Student: The patch I want to bind poses a mixed problem. Greasy and aromatic side chains sit on the target's helices, with lysines and arginines crowding one side and glutamates and an aspartate the other. A binder has to bury oily surface while putting the right charge opposite each charged group. The target is a DUF982 domain-containing protein from Aminobacter, and the binder is a 94-residue minibinder.
Target sequence: MMWFWPPVQVRVIANAGHTYEVKSVEVAVEQMETWPLPETGKRGPKWRKAYKLCFDALEGMAEANDAGKAFEAAAKEAGVLRNIAP
Starting binder sequence: DDDDDDDDDDELWDLAFELNDEFRRRANNFRRRRGDGDNRAIKRRFKEALDEFVRAFRSSPAYRRAKRKGRDPRRVERLMFFFLRRLFKRLLND

Computed backbone of the complex, before any changes:
């Protein structure tokens, strides 16, 4: 598993009351693949950047923490990002 | 300003993601066939669609321009396959 920090908290689509803590590039890819396509029928720019950077990280061509930051932006774009309460 | 966000926006990557999106949209049609209990037909249709998409990618003007500029289109192709293989596995498990 390729771990990143800080973790990214996302809403569980099947159970809207729960959050899932995403800590690895592999799990981030799985999450992005499960999110519904937007109404446009195509993935947005933050999703595409995060997917590419996660792929690059898995090939050893990018840093895991950079992939985690891009994933957080994709989660915000998709409306599934949860804030970490103080 | 969003110029830092555009450093990944070349035409070859855009084409790859557009093809992946089109394949995902088409995968809903594959779903209708799984209920017939014939996974071989679903696999055949997937393979035919995959071959079609790879051929379209490799024959595109974007592919030729990237090769002339010295970019490695095989890396983009690996990402396409990475996504499509994972999509196929989910289709069979659904």
């Amino acid at each position: 598993m390729m771990w990143f920090w800080p973790p990214v908290q996302v809403r569980v689509i099947a159970n809207a009351g729960h959050t899932y803590e995403v800590k690895s590039v592999e799990v981030a890819v799985e999450q992005m693949e499960t999110w519904p396509l937007p109404e446009t029928g195509k993935r947005g720019p933050k999703w595409r950047k995060a997917y590419k950077l996660c792929f690059d990280a898995l090939e050893g061509m990018a840093e895991a923490n950079d992939a985690g930051k891009a994933f957080e932006a994709a989660a915000k774009e998709a409306g599934v990002l949860r804030n970490i309460a103080p | 300003d969003d110029d830092d966000d555009d450093d990944d926006d070349d035409e070859l990557w855009d084409l790859a993601f557009e093809l992946n999106d089109e394949f995902r949209r088409r995968a809903n049609n594959f779903r209708r066939r799984r209920g017939d209990g014939d996974n071989r037909a679903i696999k055949r249709r997937f393979k035919e669609a995959l071959d079609e998409f790879v051929r379209a990618f490799r024959s595109s003007p974007a592919y030729r321009r990237a090769k002339r500029k010295g970019r490695d289109p095989r890396r983009v192709e690996r990402l396409m396959f990475f996504f499509l293989r994972r999509l196929f596995k989910r289709l069979l498990n659904d």
How does the starting design meet the patch?

Tutor: With two helices. On binder helix 1, W13 lies against target K52, F17 covers W47, R48 and Y51, and D21 pairs with R48 beside K42 and R43. On binder helix 4, L79, F82 and F83 cover the greasy center around Y51 and F55, while R75, R78, R86 and R90 face the target's acids D56, E59 and E33. Bear in mind that every structure here, and every effect on binding, comes from a computer model's prediction and not from a laboratory experiment. Each mutation is made on the template, meaning the best design so far, and joins it only if the prediction improves.

Student: Start with R86L, on helix 4. It swaps a long positive side chain for a shorter, greasy one. What happens?

Tutor: R86L is predicted to be strongly deleterious, so the template stays as it is. R86 rests on target V29 and E33 and forms a salt bridge with E33. With leucine, the model no longer settles on a believable arrangement of the two proteins, so there are no new contacts to read. A likely reason is that leucine has no charge to offer E33.

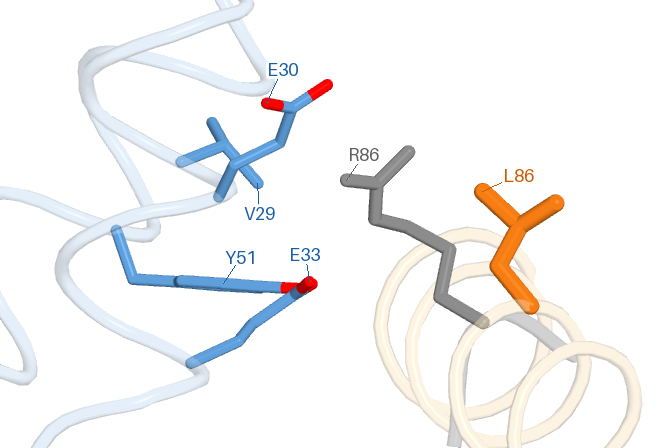
Close-up of R86L, with the variant laid onto the earlier design's pose: old side chain gray, new one orange, and target residues V29, E30, E33 and Y51 blue. Throughout, dashed lines are the polar contacts of just the one model drawn; the description keeps to bonds found in a majority of the models.

Student: The next step is D5A, in the acidic stretch at the start of the binder. It removes one negative charge. Does that matter?

Tutor: It is predicted to be neutral, and the template is unchanged. Neither D5 nor A5 has a steady contact with the target. Elsewhere, binder R25 gains contact with target L37 and R75 loses its contact with M61, but the contacts don't tie either shift to the mutation. With many other aspartates around it, one fewer probably changes the overall charge little.

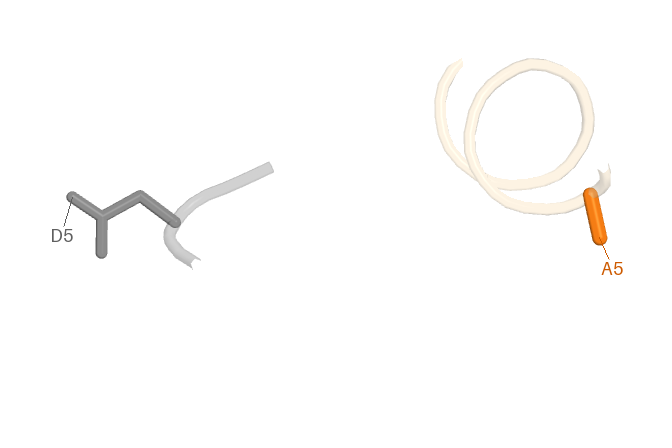
Close-up of D5A, with the old binder laid onto the new pose; no target residue is close enough to be drawn.

Student: Now F83K, on helix 4: an aromatic ring becomes a flexible, positively charged chain.

Tutor: The mutant is expected to be a far weaker binder, and F83 stays. In the template, F83 lies against target Y51. With lysine, the model finds no arrangement it can trust, so K83 can't be assigned a contact. The inference is that a charged group is a poor replacement for a ring resting on another ring.

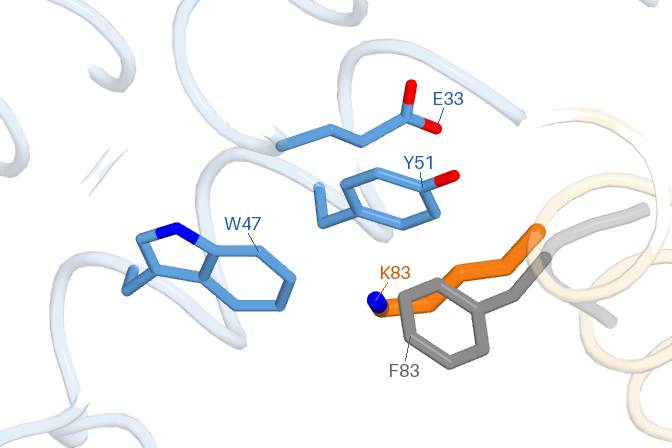
Close-up of F83K, with target residues E33, W47 and Y51.

Student: What about R90A, further along the same helix? Alanine cuts the side chain back to almost nothing.

Tutor: Predicted affinity hardly moves, so this one is neutral and isn't carried forward. R90 touches target E33 and forms a salt bridge with it, while A90 has no steady contact at all. R86 also pairs with E33 in the template, which may be why losing the second partner costs so little.

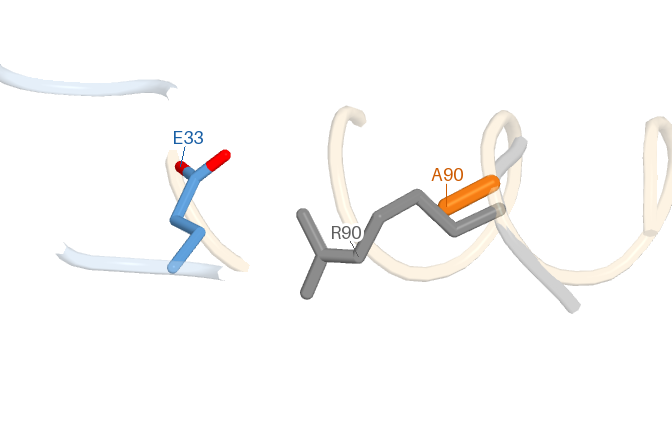
Close-up of R90A, with target residue E33.

Student: Back to position 86 with R86M. Methionine is long like arginine but carries no charge. Is length enough?

Tutor: Apparently not: R86M is predicted to be strongly deleterious, and the template keeps R86. This time the model does give contacts. M86 still touches target V29 and adds E30, but the salt bridge to E33 is gone. Two changes appear elsewhere as well, since D21 loses its contact with K42 and R90 loses its own salt bridge with E33. As with leucine, the missing positive charge is the likeliest reason.

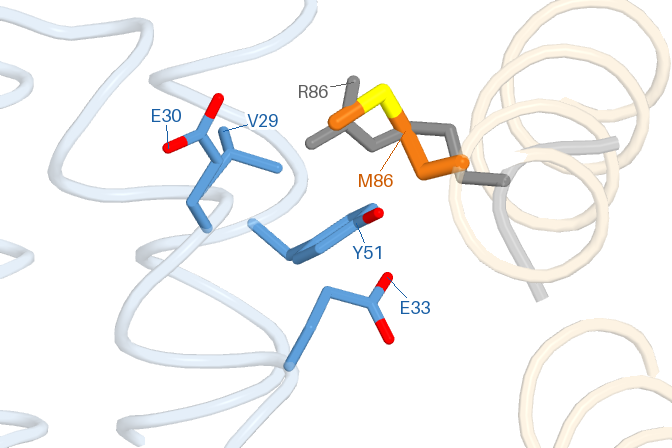
Close-up of R86M, with target residues V29, E30, E33 and Y51.

Student: The next step moves to helix 1 with R25L, another arginine replaced by a greasy residue.

Tutor: R25L is predicted to be beneficial, so it joins the template. The R25 side chain hydrogen-bonds to the backbone of target G41. L25 gives that up and lies against target L37 instead. The contact between R75 and M61 drops out, yet the prediction still improves. A plausible reading is that a nonpolar side chain suits a leucine neighbor better than a charged one does.

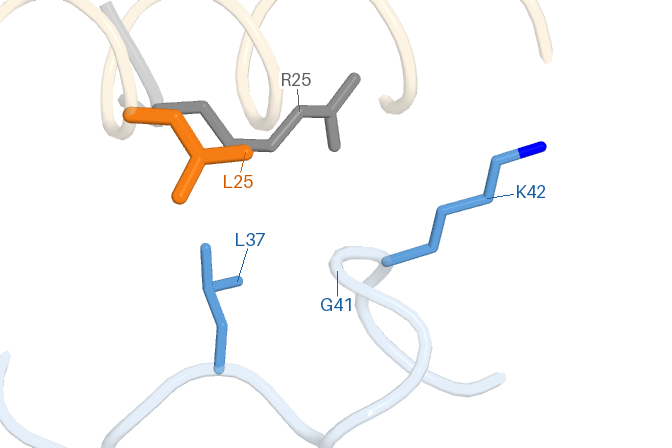
Close-up of R25L, with target residues L37, G41 and K42.

Student: So the template now carries R25L. On it comes A66V, on helix 3, which adds a little bulk. How does that fare?

Tutor: It is expected to be a weaker binder, and A66 is retained. Neither alanine nor valine at 66 has a steady contact with the target, and no other contact changes, so the interface doesn't explain the drop. The larger side chain might disturb the binder's own packing, but that is only a guess.

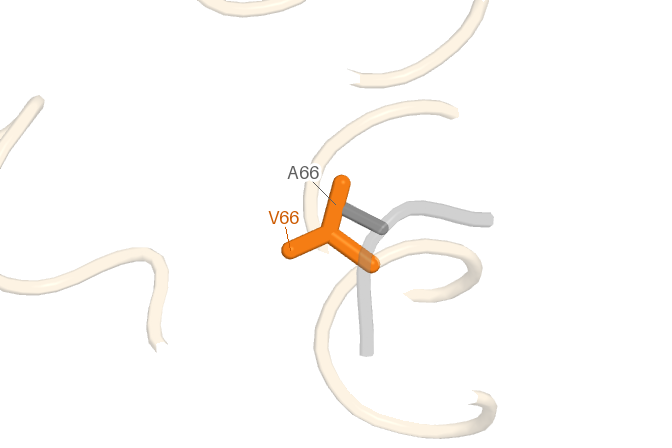
Close-up of A66V; no target residue is close enough to be drawn.

Student: Next is F82W, on helix 4. It keeps an aromatic residue but makes it bigger.

Tutor: Predicted affinity decreases, and the template keeps F82. The puzzle is that W82 touches the same four target residues as F82: V29, Y51, F55 and L58. The only listed loss is R75's closeness to K52, a meeting of like charges that shouldn't be missed. The contacts therefore don't account for the result, though tryptophan's extra size may fit less comfortably.

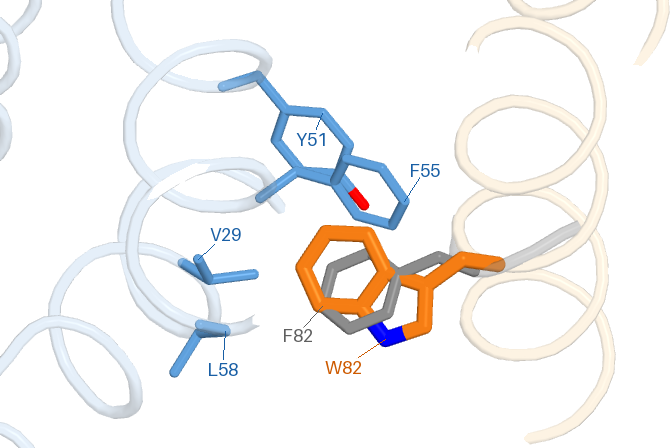
Close-up of F82W, with target residues V29, Y51, F55 and L58.

Student: And F83V? Valine stays nonpolar but gives up the ring and much of the size.

Tutor: This mutation is predicted to be strongly deleterious, so it is dropped. F83 lies against target Y51, whereas V83 only grazes it. Other contacts appear, with D10 pairing with K52 and W13 reaching Y51 and F55, while D21 loses its hold on R43. The gains don't make up for the damage in the prediction. Valine is probably too small to cover Y51 as phenylalanine does.

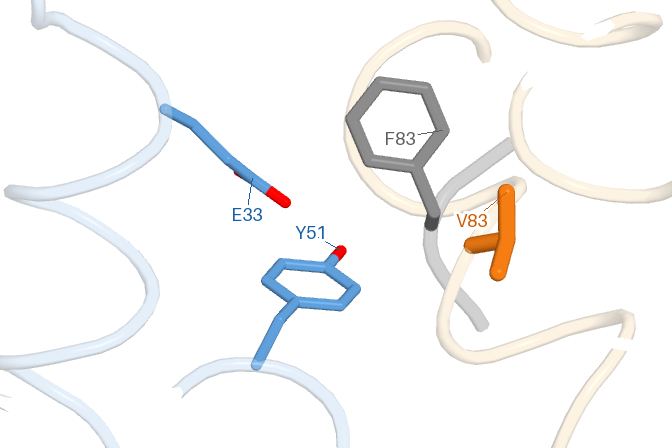
Close-up of F83V, with target residues E33 and Y51.

Student: Then try the other direction, F83W, with a larger aromatic at the same position.

Tutor: F83W is expected to be a weaker binder too, though the fall is smaller than with lysine or valine. The template keeps F83. W83 still lies against target Y51, and the model even adds a salt bridge from D7 to K52 and a contact between R75 and M61. Nothing in those contacts explains the loss. Tryptophan's bulk is a possible cause, since the aromatic character is kept.

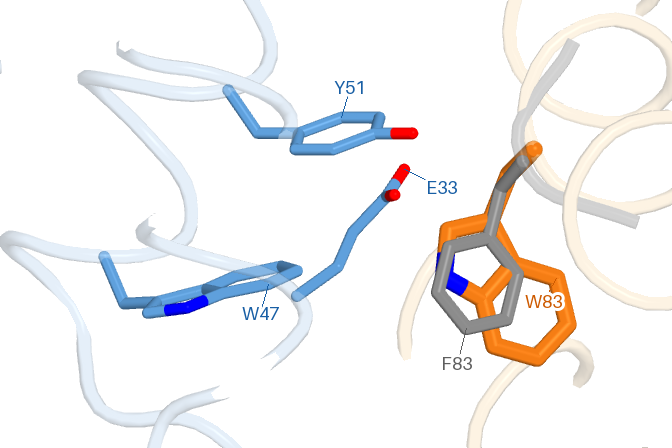
Close-up of F83W, with target residues E33, W47 and Y51.

Student: Position 82 comes up again with F82E, which puts a negative charge where a ring was.

Tutor: Predicted affinity decreases sharply, and F82 stays. The phenylalanine covers target V29, Y51, F55 and L58, but E82 has no steady contact with any of them. New salt bridges form elsewhere, from D10 to K52 and from R75 to E59, and D21 loses its contacts with R43. The simplest inference is that a charged side chain is badly suited to a greasy pocket of this kind.

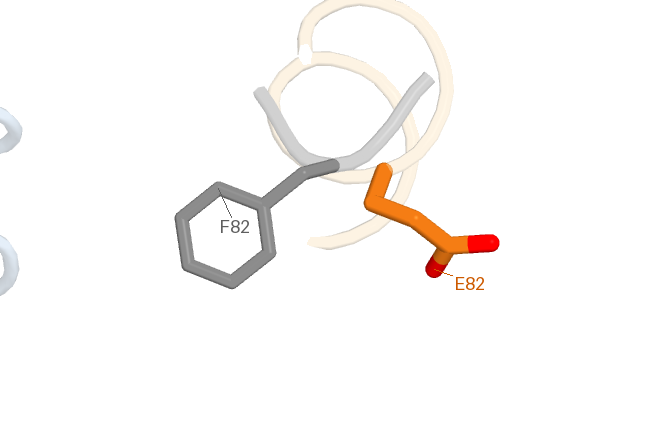
Close-up of F82E, with the old binder laid onto the new pose; no target residue is close enough to be drawn.

Student: L79K is the next step, also on helix 4, trading a greasy side chain for a positive one.

Tutor: It is predicted to be strongly deleterious, and the template is unchanged. L79 rests on target Y51, K52 and F55. With K79, the model can't place the binder with any confidence. Lysine would bring a positive charge toward K52, which already carries one, and away from the nonpolar company that leucine keeps.

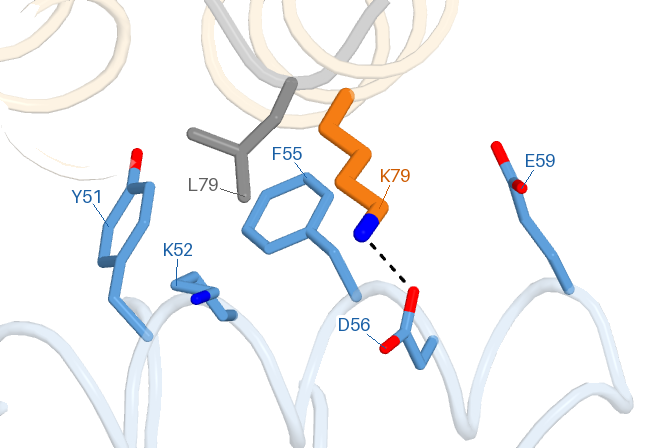
Close-up of L79K, with target residues Y51, K52, F55, D56 and E59.

Student: Back on helix 1, E18D keeps the negative charge but shortens the side chain. Can so small a change show up?

Tutor: It can: E18D is predicted to be beneficial, and the template now carries R25L+E18D. In the previous template, E18 forms a salt bridge with target K42. D18 keeps that one and adds a second, with R48. One acid answering two positive charges is a reasonable explanation for the gain.

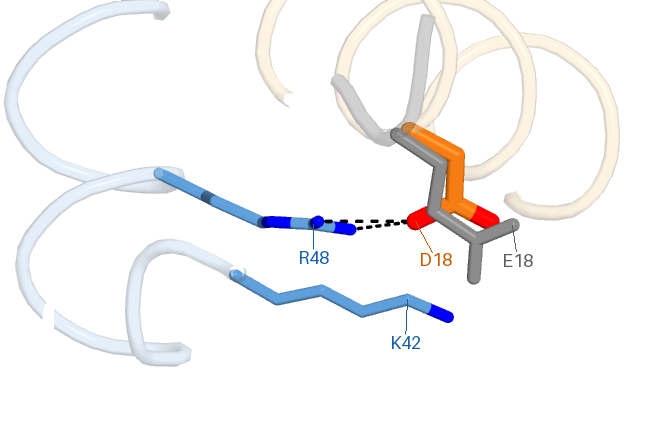
Close-up of E18D, with target residues K42 and R48.

Student: D6E makes the opposite swap, aspartate to glutamate, in the loop at the start of the binder.

Tutor: That one is predicted to be neutral and isn't adopted. Neither D6 nor E6 has a steady contact with the target, and nothing else at the interface changes. The charge is the same on both, so a flat result is unsurprising.

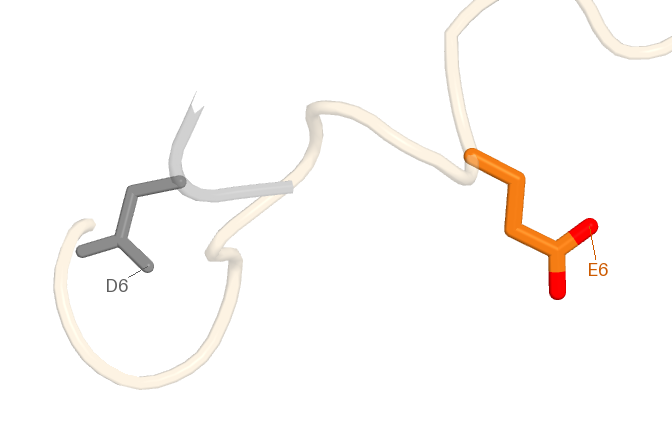
Close-up of D6E, with the old binder laid onto the new pose; no target residue is close enough to be drawn.

Student: Position 86 returns with R86P, which puts a proline into helix 4.

Tutor: R86P is expected to be a far weaker binder, so R86 remains. Its contacts with V29 and its salt bridge with E33 vanish, leaving P86 just grazing E33. The effects spread: F83 picks up W47, but D21 loses R43, R24 loses L37 and L79 loses Y51. Proline also lacks the positive charge, as leucine and methionine do, and it tends to disrupt helices, so the two effects can't be separated here.

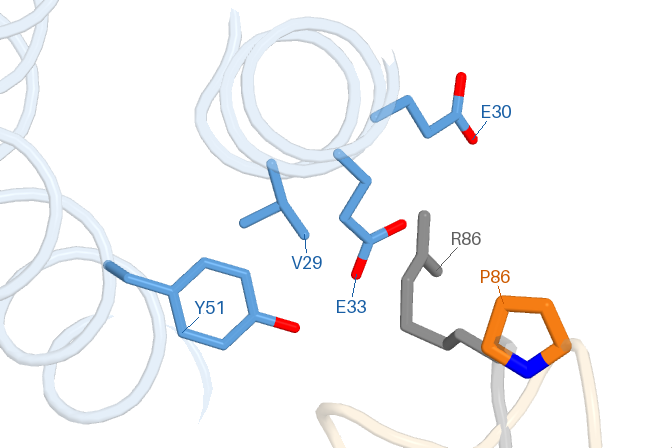
Close-up of R86P, with target residues V29, E30, E33 and Y51.

Student: What does L79F do? It stays greasy but brings in a ring.

Tutor: Almost nothing, according to the model: the mutation is neutral, and the template keeps L79. F79 still covers target Y51 and F55, losing only the contact with K52. Since both side chains are nonpolar, either one seems able to cover the aromatic surface.

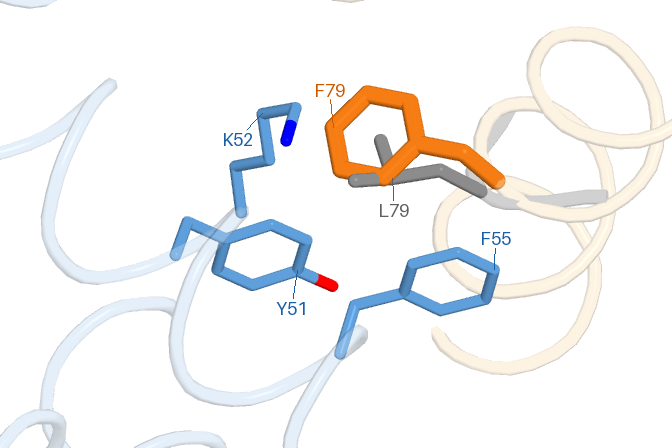
Close-up of L79F, with target residues Y51, K52 and F55.

Student: F17G is on helix 1 and removes the whole side chain. What is the effect?

Tutor: Predicted affinity decreases greatly, and F17 stays. The ring covers target W47, R48 and Y51, while G17 only skims R48. D9 and W13 pick up contacts with K52, Y51 and F55, but D21, R24 and L79 each lose one. The likely reason is that glycine has no side chain with which to cover the two aromatics.

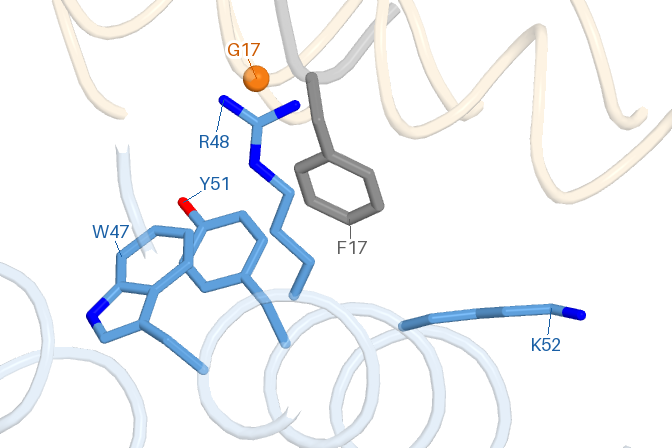
Close-up of F17G, with target residues W47, R48, Y51 and K52.

Student: Now R75H, on helix 4, where a full positive charge gives way to a smaller, mostly neutral ring.

Tutor: It is predicted to be neutral and goes no further. R75 forms a salt bridge with target D56 but sits near K52, which is also positive. H75 keeps D56 through a hydrogen bond, touches M61 and is no longer listed near K52. Those changes may roughly cancel.

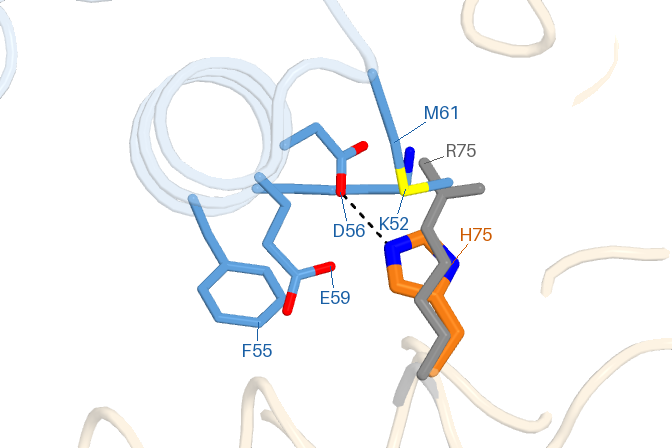
Close-up of R75H, with target residues K52, F55, D56, E59 and M61.

Student: And the same swap one turn along, R78H?

Tutor: Again the predicted effect is neutral, and the template keeps R78. The arginine's salt bridge with target E59 disappears, and H78 rests on F55 instead. R24 also loses its contact with L37. Exchanging a charge pair for a contact with an aromatic ring may come out about even.

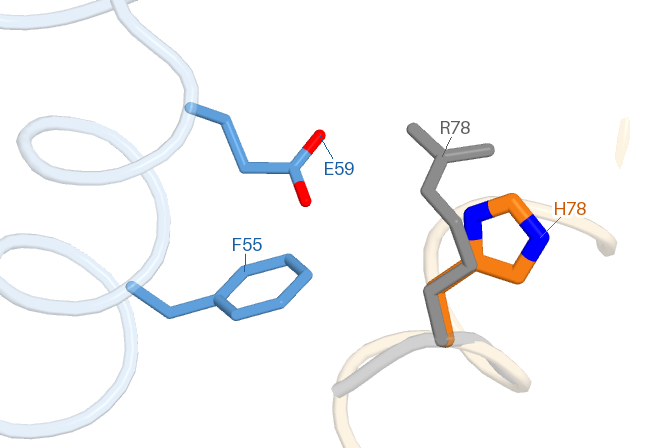
Close-up of R78H, with target residues F55 and E59.

Student: Where does that leave the template?

Tutor: The best design is the start plus R25L+E18D, and it is predicted to be a far stronger binder than the start. The model is confident of its interface, in which L25 meets target L37 and D18 pairs with K42 and R48, while the helix 4 contacts with Y51, F55 and E33 remain.
Final binder sequence: DDDDDDDDDDELWDLAFDLNDEFRLRANNFRRRRGDGDNRAIKRRFKEALDEFVRAFRSSPAYRRAKRKGRDPRRVERLMFFFLRRLFKRLLND

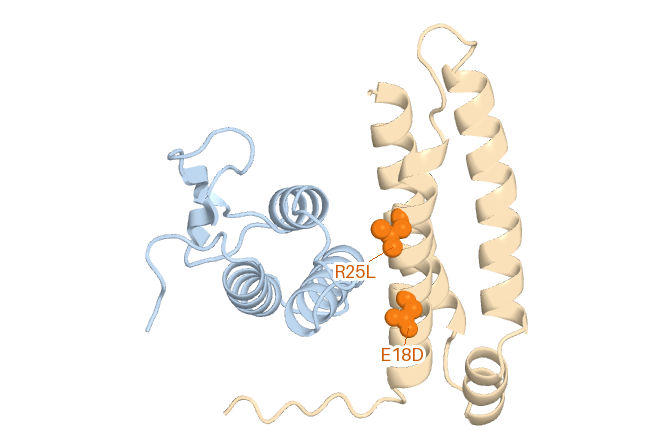
The whole final complex, with the target in pale blue, the binder in pale orange, and the side chains that differ from the start as orange spheres.

Student: What, then, does this target want from a binder?

Tutor: The predictions favor a greasy center with charges matched around it. On helix 4, position 82 should hold phenylalanine, because tryptophan is predicted to be worse and glutamate much worse. Position 83 also favors phenylalanine over tryptophan, valine or lysine. Position 79 needs a nonpolar side chain, with leucine and phenylalanine about equal and lysine very poor. On helix 1, F17 looks essential as a side chain, though only glycine is tested against it.

Around that center, the predictions favor arginine at 86, facing target E33, since every uncharged replacement tried there fares far worse. R90 faces the same glutamate yet seems dispensable on its own, and R75 and R78 each tolerate histidine. Near the target's K42 and R48, a short acid at 18 is favored, and leucine at 25 suits L37. W13, D21 and R24 also touch the target, but no mutation tests them directly.

What the predictions advise against is charge in the greasy center, the loss of R86's positive charge, and the assumption that a bigger ring is a better one. A66V adds a caution: a position away from the target can still matter, even when the contacts don't say why.